Designing an antibody Fv against the flagellar export chaperone FliS

The target is FliS from Nocardioides: MTSMQSNARSAYTQNAVGTASPSTLLVMLFDRLVLDCERGLRATMARDNLEANKQYVHAQSIVSHLQGSLDPEGWSGGRELMALYAYLQRRLIQANVRHDVKVGREVVALTRHLRDTWKRAAQLVDQGAS

The starting antibody Fv: VH: EVQLQQSGPELVKPGASVKMSCKASGYDFTDYGMHWVKQKPGQGLEWIGYIDPDDGSTKYNEKFKGKATLTSDKSSSTAYMELSSLTSEDSAVYYCARLDADSYWGQGTLVTVSA VL: DIVMTQSPATLSVTPGDRVSLSCRASQSIIGLLHWYRQKSHESPRLLIKYDNTLESGIPSRFSGSGSGSDFTLSINSVEPEDVGVYYCQNIFPGSYTFGSGTKLEIK

The two are predicted to dock like this:
């Protein structure tokens, strides 16, 4: 748990915003990504295609930022994480274009897992200084 | 209530093909992918593949490419698996399963390949 | 396809024992792993989702932990009803392979 979580955080630090801590920024991005996907799914189920498109396109921009910030060689799981982000991009497009509820549910589950994993990693690093 | 009802047992000869069915009820069939799993007697679970019933797309375990063919019929909410060129190694119970946030499994279809 | 390796193959225990079952993926799967128990003559039952999230209705004596490629299912006090075969499953997109299973027995 701890070594992967620490390594994943290190993989992103080179590209973090200079005024906020890298862990704070990543937690905010993952929280918003999850919210976008949840809102996109809810809108799709309500047949509100304009709202679903807005949310899923915003989710795609967050995934693009995470892809651009990731050094896939910075830790042992980096290439697999990059592959997962590429998969998420494809599934976000499919959820939006096809109005596909099953794909939307998958994307919500995957993004929640990533957020929860990263939140645990951020908490362990913060507590490790004491 | 979600149910996956599989077709009955099959006794088949080597070299033949068999097609089995999995009828889904209690949910919107196209909202979830359908997985197929093999279990030889007294042995472990082997993932065969899945089908997306909405567009018919499939993904297979490499071990089962050329052996298994997955299809589905939206109008009857039924998934199908065909096994070709049967040998004794294909004798097993075959499950369909909806493997998402929840887990639903059919009761299994026993296939026996016997000369 | 991602290979899932489980150990031990069989584990014989006394009720009340604390046990740990191991599962290793051939590559990082970023915690995308489920755990199942299959009792004799039954379909598998989901126990743990996404390496560490307990499925509804599963007793709290079950827990999961892990990292990128190494995962553990723990039972902190085994009960006789826990007899069965435990499988891990990779759920990393593109391959949904199972481990070989660990058979849990009561002495």
């Amino acid at each position: 748990m701890t070594s992967m979580q620490s390594n994943a955080r290190s993989a992103y630090t080179q590209n973090a915003v200079g005024t906020a801590s890298p862990s704070t920024l990543l937690v905010m991005l993952f929280d918003r990504l999850v919210l976008d996907c949840e809102r996109g799914l809810r809108a799709t189920m309500a047949r509100d295609n304009l709202e679903a498109n807005k949310q899923y396109v915003h989710a795609q921009s967050i995934v693009s930022h995470l892809q651009g910030s990731l050094d896939p060689e910075g830790w042992s799981g980096g290439r697999e994480l990059m592959a997962l982000y590429a998969y998420l991009q494809r599934r976000l497009i499919q959820a939006n274009v096809r109005h596909d509820v099953k794909v939307g549910r998958e994307v919500v589950a995957l993004t929640r897992h990533l957020r929860d994993t990263w939140k645990r990693a951020a908490q362990l690093v913060d507590q490790g200084a004491s | 209530e979600v149910q996956l009802q599989q077709s009955g047992p099959e006794l088949v000869k080597p070299g033949a093909s068999v097609k089995m069915s999995c009828k889904a009820s209690g949910y919107d069939f196209t909202d979830y992918g359908m997985h197929w799993v093999k279990q030889k007697p007294g042995q472990g679970l082997e993932w065969i593949g899945y089908i997306d019933p909405d567009d018919g797309s499939t993904k297979y375990n490499e071990k089962f490419k050329g052996k298994a063919t997955l299809t589905s019929d939206k109008s009857s909410s039924t998934a199908y698996m065909e096994l070709s060129s049967l040998t004794s190694e294909d004798s097993a119970v075959y499950y369909c399963a909806r493997l998402d946030a929840d887990s639903y499994w059919g009761q299994g279809t026993l296939v026996t390949v016997s000369a | 396809d991602i290979v899932m390796t489980q150990s031990p193959a069989t584990l014989s225990v006394t009720p009340g024992d604390r046990v740990s079952l191991s599962c290793r993926a051939s590559q990082s799967i970023i915690g995308l792993l489920h755990w199942y128990r299959q009792k004799s003559h039954e379909s598998p039952r989901l126990l743990i989702k996404y390496d560490n999230t307990l499925e509804s209705g599963i007793p709290s004596r079950f827990s999961g932990s892990g990292s990128g490629s190494d995962f553990t299912l723990s039972i902190n006090s085994v009960e006789p009803e826990d007899v069965g075969v435990y499988y891990c499953q990779n759920i990393f997109p593109g391959s949904y392979t199972f481990g070989s299973g660990t058979k849990l027995e009561i002495k």

Heavy-chain residues carry the prefix H: and light-chain residues L:, numbered sequentially along each chain, while residues without a prefix belong to the target. All structures and binding effects here are computed, and only experiments could confirm them.

The site is mostly helical. The light chain starts against Glu80, Leu81, Leu84, Tyr87, Ala109, Leu110 and His113, a largely nonpolar surface. The heavy chain faces a more charged stretch, with Arg98, Asp100, Lys102 and Arg105. Each variant is built on the current lead, at first the starting design, and compared with it.

The first variant puts glutamate in place of H:Tyr32, and predicted affinity decreases sharply. In CDR-H1, the tyrosine lies against Arg105 and hydrogen-bonds to it. Glutamate could in principle pair with arginine, but the variant has no reliable pose, suggesting that charge cannot replace the ring's broad contact.

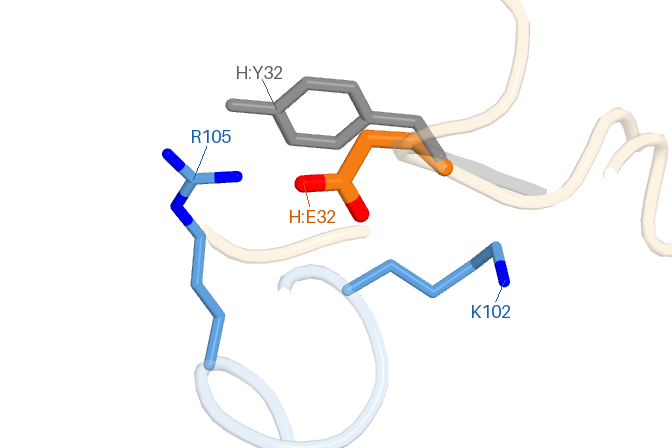
Glutamate in place of H:Tyr32, overlaid on the earlier pose near Lys102 and Arg105, with the old side chain gray, the new one orange and target residues blue. Dashes in these pictures mark polar contacts in a single prediction; the text goes by what most predictions agree on, which may be fewer bonds.

Leucine in place of H:Asp31, with glutamate in place of H:Asp55, comes out far behind in the prediction. H:Asp31 only grazes Val101, Lys102 and Arg105, while H:Asp55 in CDR-H2 forms a salt bridge with Arg98. One change removes a charge and the other lengthens its reach, but with the pose uncertain, neither can be singled out.

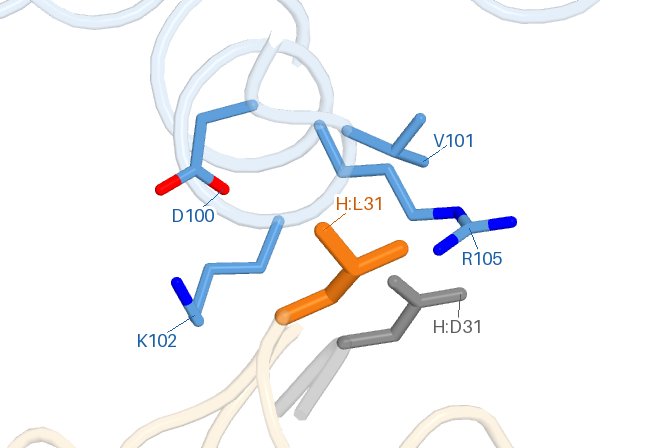
Leucine in place of H:Asp31, overlaid on the earlier pose with Asp100, Val101, Lys102 and Arg105.

Glutamate in place of H:Asp31 and valine in place of L:Pro93 are together predicted to be very harmful. The proline, in CDR-L3, rests on Leu84 and Tyr87. Valine is also nonpolar but lacks the ring that restrains the backbone, which may matter. No dependable pose shows what either new residue does.

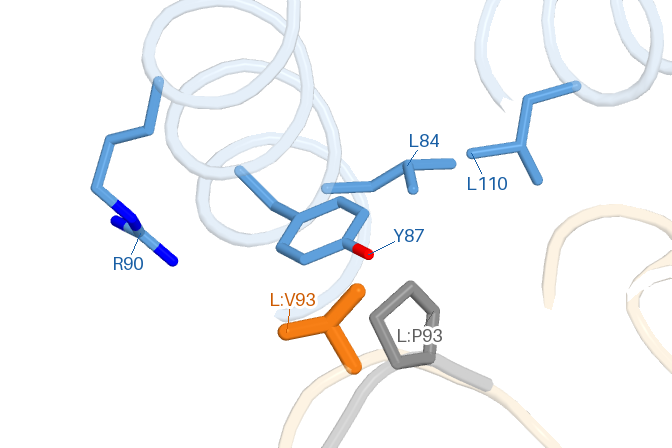
Valine in place of L:Pro93, shown with Leu84, Tyr87, Arg90 and Leu110.

With tryptophan in place of both H:Asp31 and L:Phe92, computed binding goes down steeply. The phenylalanine in CDR-L3 sits against Glu80 and Leu84. Either large ring might crowd the interface, though the variant cannot be placed well enough to tell.

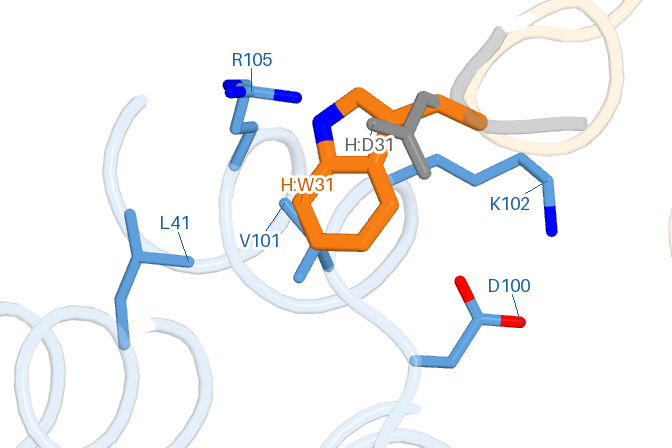
Tryptophan in place of H:Asp31, overlaid on the earlier pose with Leu41, Asp100, Val101, Lys102 and Arg105.

Tyrosine in place of H:Gly33, with glutamine in place of L:Gly94, is predicted to strengthen binding. H:Gly33 hardly reaches Lys102, whereas the tyrosine lies against it and hydrogen-bonds to Arg91. L:Gly94 has no consistent contact, whereas the glutamine both touches and hydrogen-bonds to Tyr87. Filling these spaces apparently outweighs the loss of the salt bridge from H:Asp55 to Arg98, although the credit cannot be divided. This variant becomes the current lead.

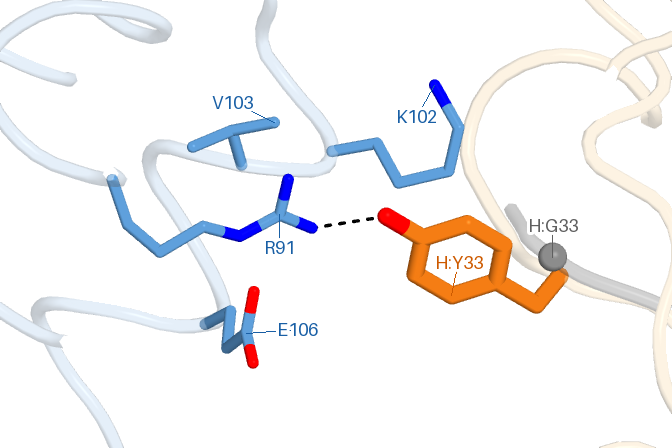
Tyrosine in place of H:Gly33, shown with Arg91, Lys102, Val103 and Glu106.

Next come glutamine in place of L:Leu32 and histidine in place of L:Asn52, and predicted affinity decreases greatly. The CDR-L1 leucine gives up its contacts with Leu84, Leu110 and His113, and glutamine instead hydrogen-bonds to the backbone of Ala109. In CDR-L2, histidine turns a glancing contact with Arg120 into packing and a hydrogen bond. Nearby contacts rearrange too, with L:Phe92 leaving Glu80 and L:Pro93 leaving Leu84. The new polar bonds probably fail to repay the lost nonpolar packing.

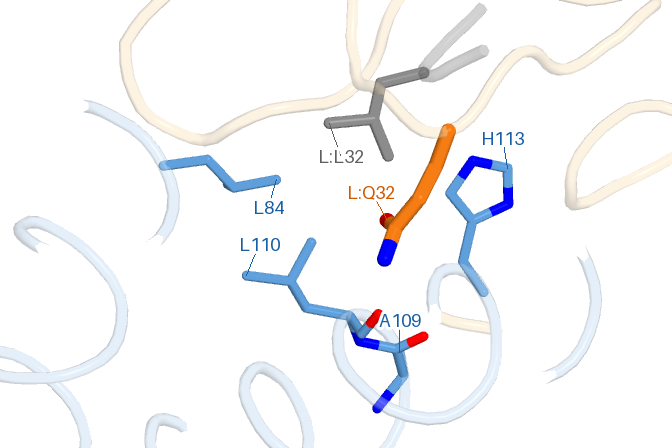
Glutamine in place of L:Leu32, shown with Leu84, Ala109, Leu110 and His113.

Tryptophan in place of H:Tyr33, alone, is predicted to weaken binding considerably. It touches Arg91, Lys102 and Glu106, but the tyrosine's hydrogen bond to Arg91 is gone. Across the interface, L:Ile30 loses Leu81 and L:Leu32 loses Leu84. The larger ring seems to cost both a polar anchor and the close seating of the light chain.

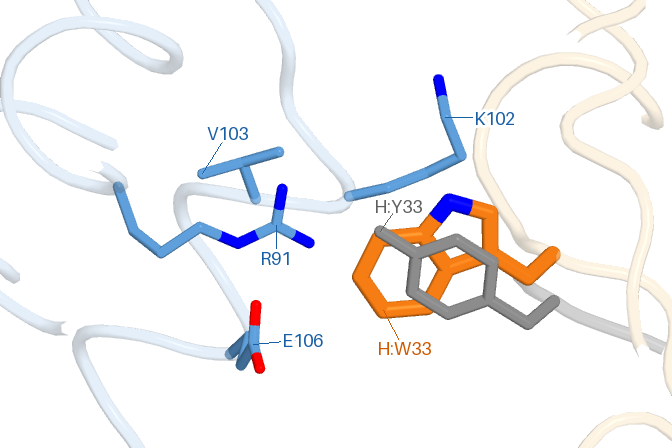
Tryptophan in place of H:Tyr33, shown with Arg91, Lys102, Val103 and Glu106.

A variant with isoleucine in place of L:Ser28 and asparagine in place of L:Tyr50 falls far behind in the prediction. In the current lead, the CDR-L1 serine touches Glu80 and the CDR-L2 tyrosine lies on His113. A greasy side chain beside an acid could be costly, as could losing the ring, but no trustworthy pose separates them.

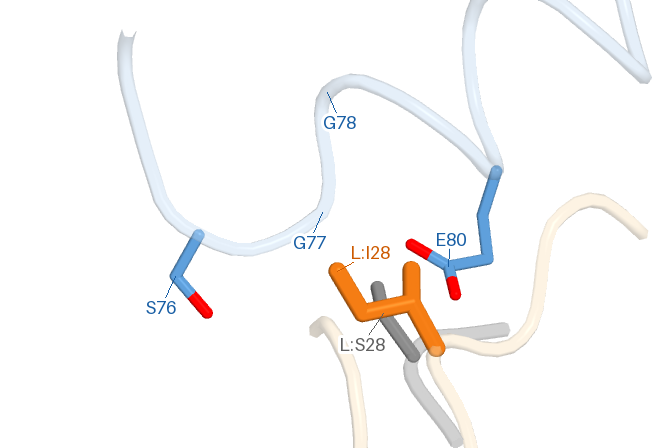
Isoleucine in place of L:Ser28, overlaid on the earlier pose with Ser76, Gly77, Gly78 and Glu80.

At the same positions, tyrosine in place of L:Ser28 and tryptophan in place of L:Tyr50 are predicted to be harmful. The tyrosine keeps Glu80, extends to Trp75, Ser76 and Gly77, and hydrogen-bonds to Ser76. The tryptophan keeps His113 and adds Ala109. These contacts do not explain the decline, a reminder that touching more of the target need not help.

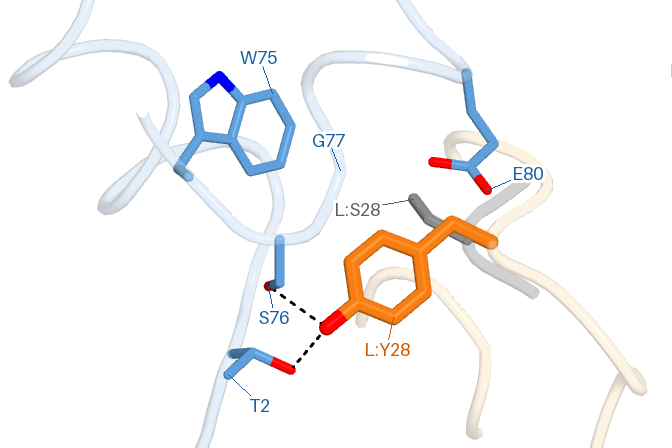
Tyrosine in place of L:Ser28, shown with Thr2, Trp75, Ser76, Gly77 and Glu80.

Serine in place of H:Asp52, with leucine in place of L:Phe92, sends computed binding far down and leaves the pose unresolved. The CDR-H2 aspartate forms a salt bridge with Lys102, though it also sits near the like-charged Asp100. Serine removes attraction and repulsion together, while leucine removes the ring lying on Glu80. Either change could be responsible.

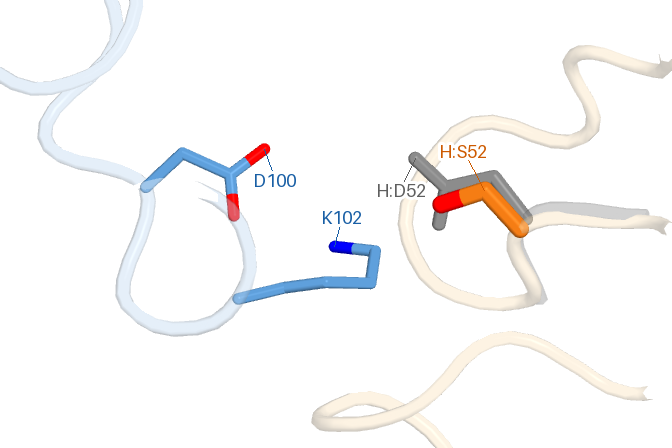
Serine in place of H:Asp52, overlaid on the earlier pose with Asp100 and Lys102.

For asparagine in place of H:Asp54 and serine in place of L:Phe92, predicted affinity decreases by a wide margin, again without a credible pose. H:Asp54 in CDR-H2 only brushes Lys102, so suspicion falls on the loss of the phenylalanine's contact with Glu80, although the pairing leaves this unproven.

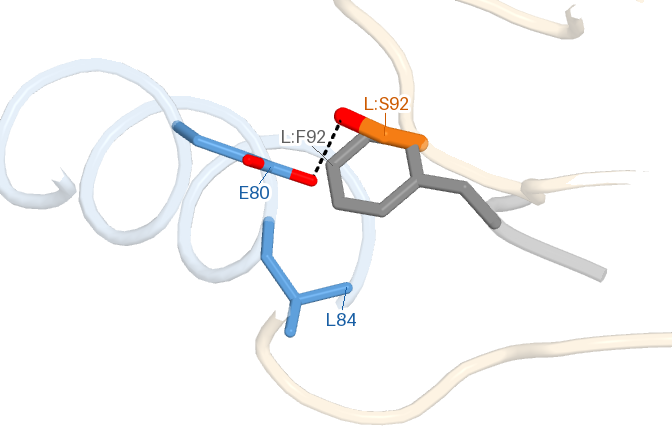
Serine in place of L:Phe92, shown with Glu80 and Leu84.

Leucine in place of L:Ile30 comes out ahead in the prediction. This CDR-L1 residue keeps its contacts with Glu80, Leu81 and Leu84 and its backbone hydrogen bond to His113, and now also reaches Met4. Leucine has the same size as isoleucine but branches farther from the backbone, which probably fits this nonpolar patch better. The change joins the current lead.

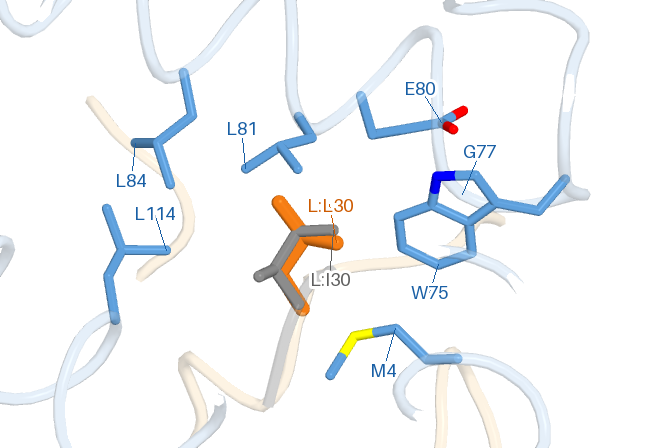
Leucine in place of L:Ile30, shown with Met4, Trp75, Gly77, Glu80, Leu81, Leu84 and Leu114.

With leucine in place of L:Asp51 and serine in place of L:Asn52, predicted affinity increases. The aspartate has no lasting contact, and the leucine only skims His113 and Arg120. Serine, like the asparagine before it, just grazes Arg120. Neighboring L:Tyr50, however, regains contact with Ala109, so the benefit may come indirectly from how CDR-L2 settles. Both changes are carried forward.

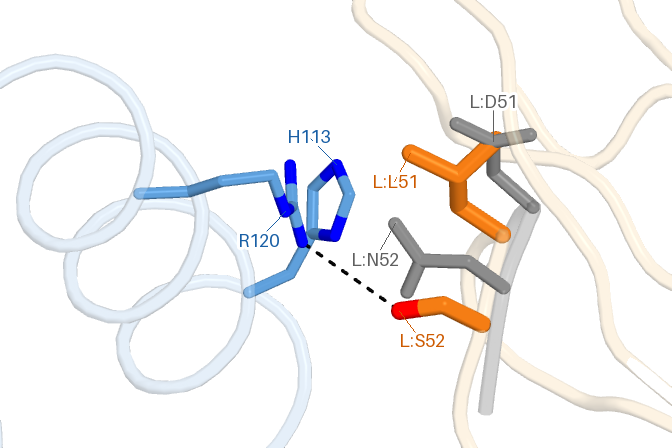
Leucine in place of L:Asp51 and serine in place of L:Asn52, shown with His113 and Arg120.

Glutamate in place of H:Asp31, now on its own, is predicted to be harmless, with no clear gain. In the current lead the aspartate touches Val101 and its backbone hydrogen-bonds to Arg105. Glutamate keeps both and adds a salt bridge to Arg105, but L:Gln94 loses its hydrogen bond to Tyr87, and the effects may cancel. The aspartate stays. This result also points toward valine at L:93 as the trouble in the earlier pair, though that was built on a different lead.

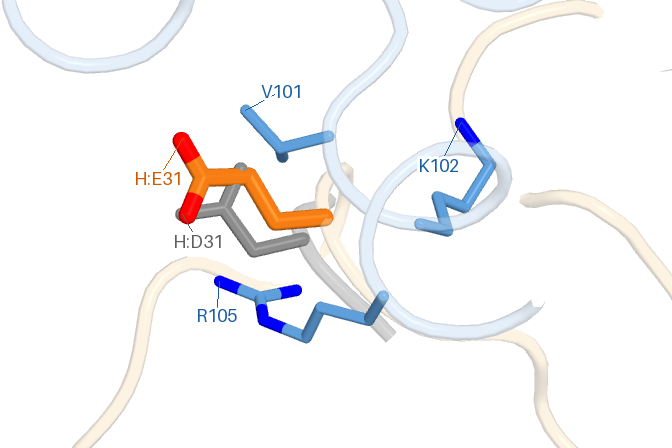
Glutamate in place of H:Asp31, shown with Val101, Lys102 and Arg105.

Serine in place of L:Pro93 is predicted to weaken binding severely. It loses Leu84, scarcely meets Tyr87, and the whole pose shifts. Some new contacts form, including a salt bridge from H:Asp31 to Arg105, but that residue's backbone bond is lost, as are the bond from H:Tyr33 to Arg91 and the contact of L:Ser28 with Glu80. Proline likely supplies both packing and a loop shape that positions the Fv.

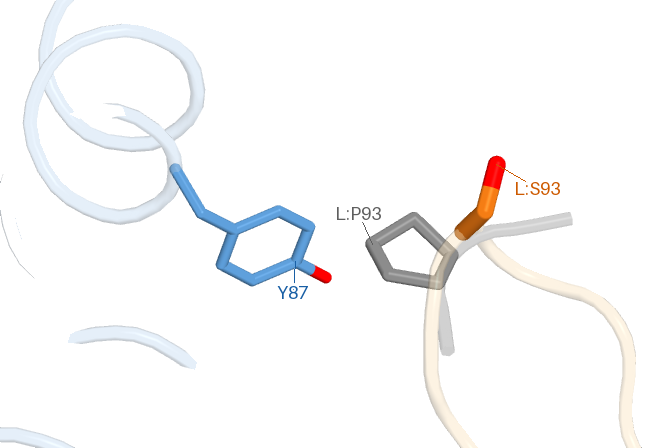
Serine in place of L:Pro93 near Tyr87, with the old binder overlaid on the new pose.

The best design overall carries H:Tyr33, L:Leu30, L:Leu51, L:Ser52 and L:Gln94. It comes out far ahead of the start in the prediction, and its interface is modelled with confidence.

Its sequence is: VH: EVQLQQSGPELVKPGASVKMSCKASGYDFTDYYMHWVKQKPGQGLEWIGYIDPDDGSTKYNEKFKGKATLTSDKSSSTAYMELSSLTSEDSAVYYCARLDADSYWGQGTLVTVSA VL: DIVMTQSPATLSVTPGDRVSLSCRASQSILGLLHWYRQKSHESPRLLIKYLSTLESGIPSRFSGSGSGSDFTLSINSVEPEDVGVYYCQNIFPQSYTFGSGTKLEIK

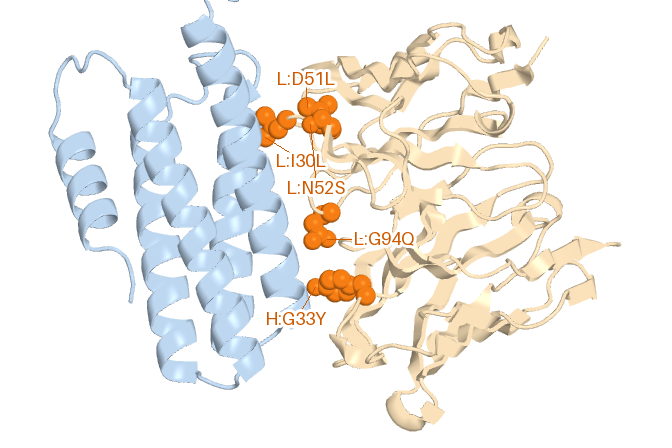
The whole final complex, with the target pale blue, the binder pale orange and side chains that differ from the start as orange spheres.

On the charged side of FliS, the predictions favor tyrosine at H:32 against Arg105 and at H:33 against Lys102, where it can also hydrogen-bond to Arg91. The best design keeps an acid at H:52 to pair with Lys102, and H:31 accepts either aspartate or glutamate. On the nonpolar side, they favor leucine at L:30 against Leu81 and Leu84, and proline at L:93 against Leu84 and Tyr87. Evidence from paired changes also supports leucine at L:32 on Leu110 and His113, tyrosine at L:50 on Ala109 and His113, a small serine at L:28 and phenylalanine at L:92 beside Glu80, glutamine at L:94 bonding to Tyr87, and leucine and serine at L:51 and L:52. The predictions argue against oversized rings, against trading packed side chains for polar or charged ones, and against adding contacts at the expense of those that already seat the two chains.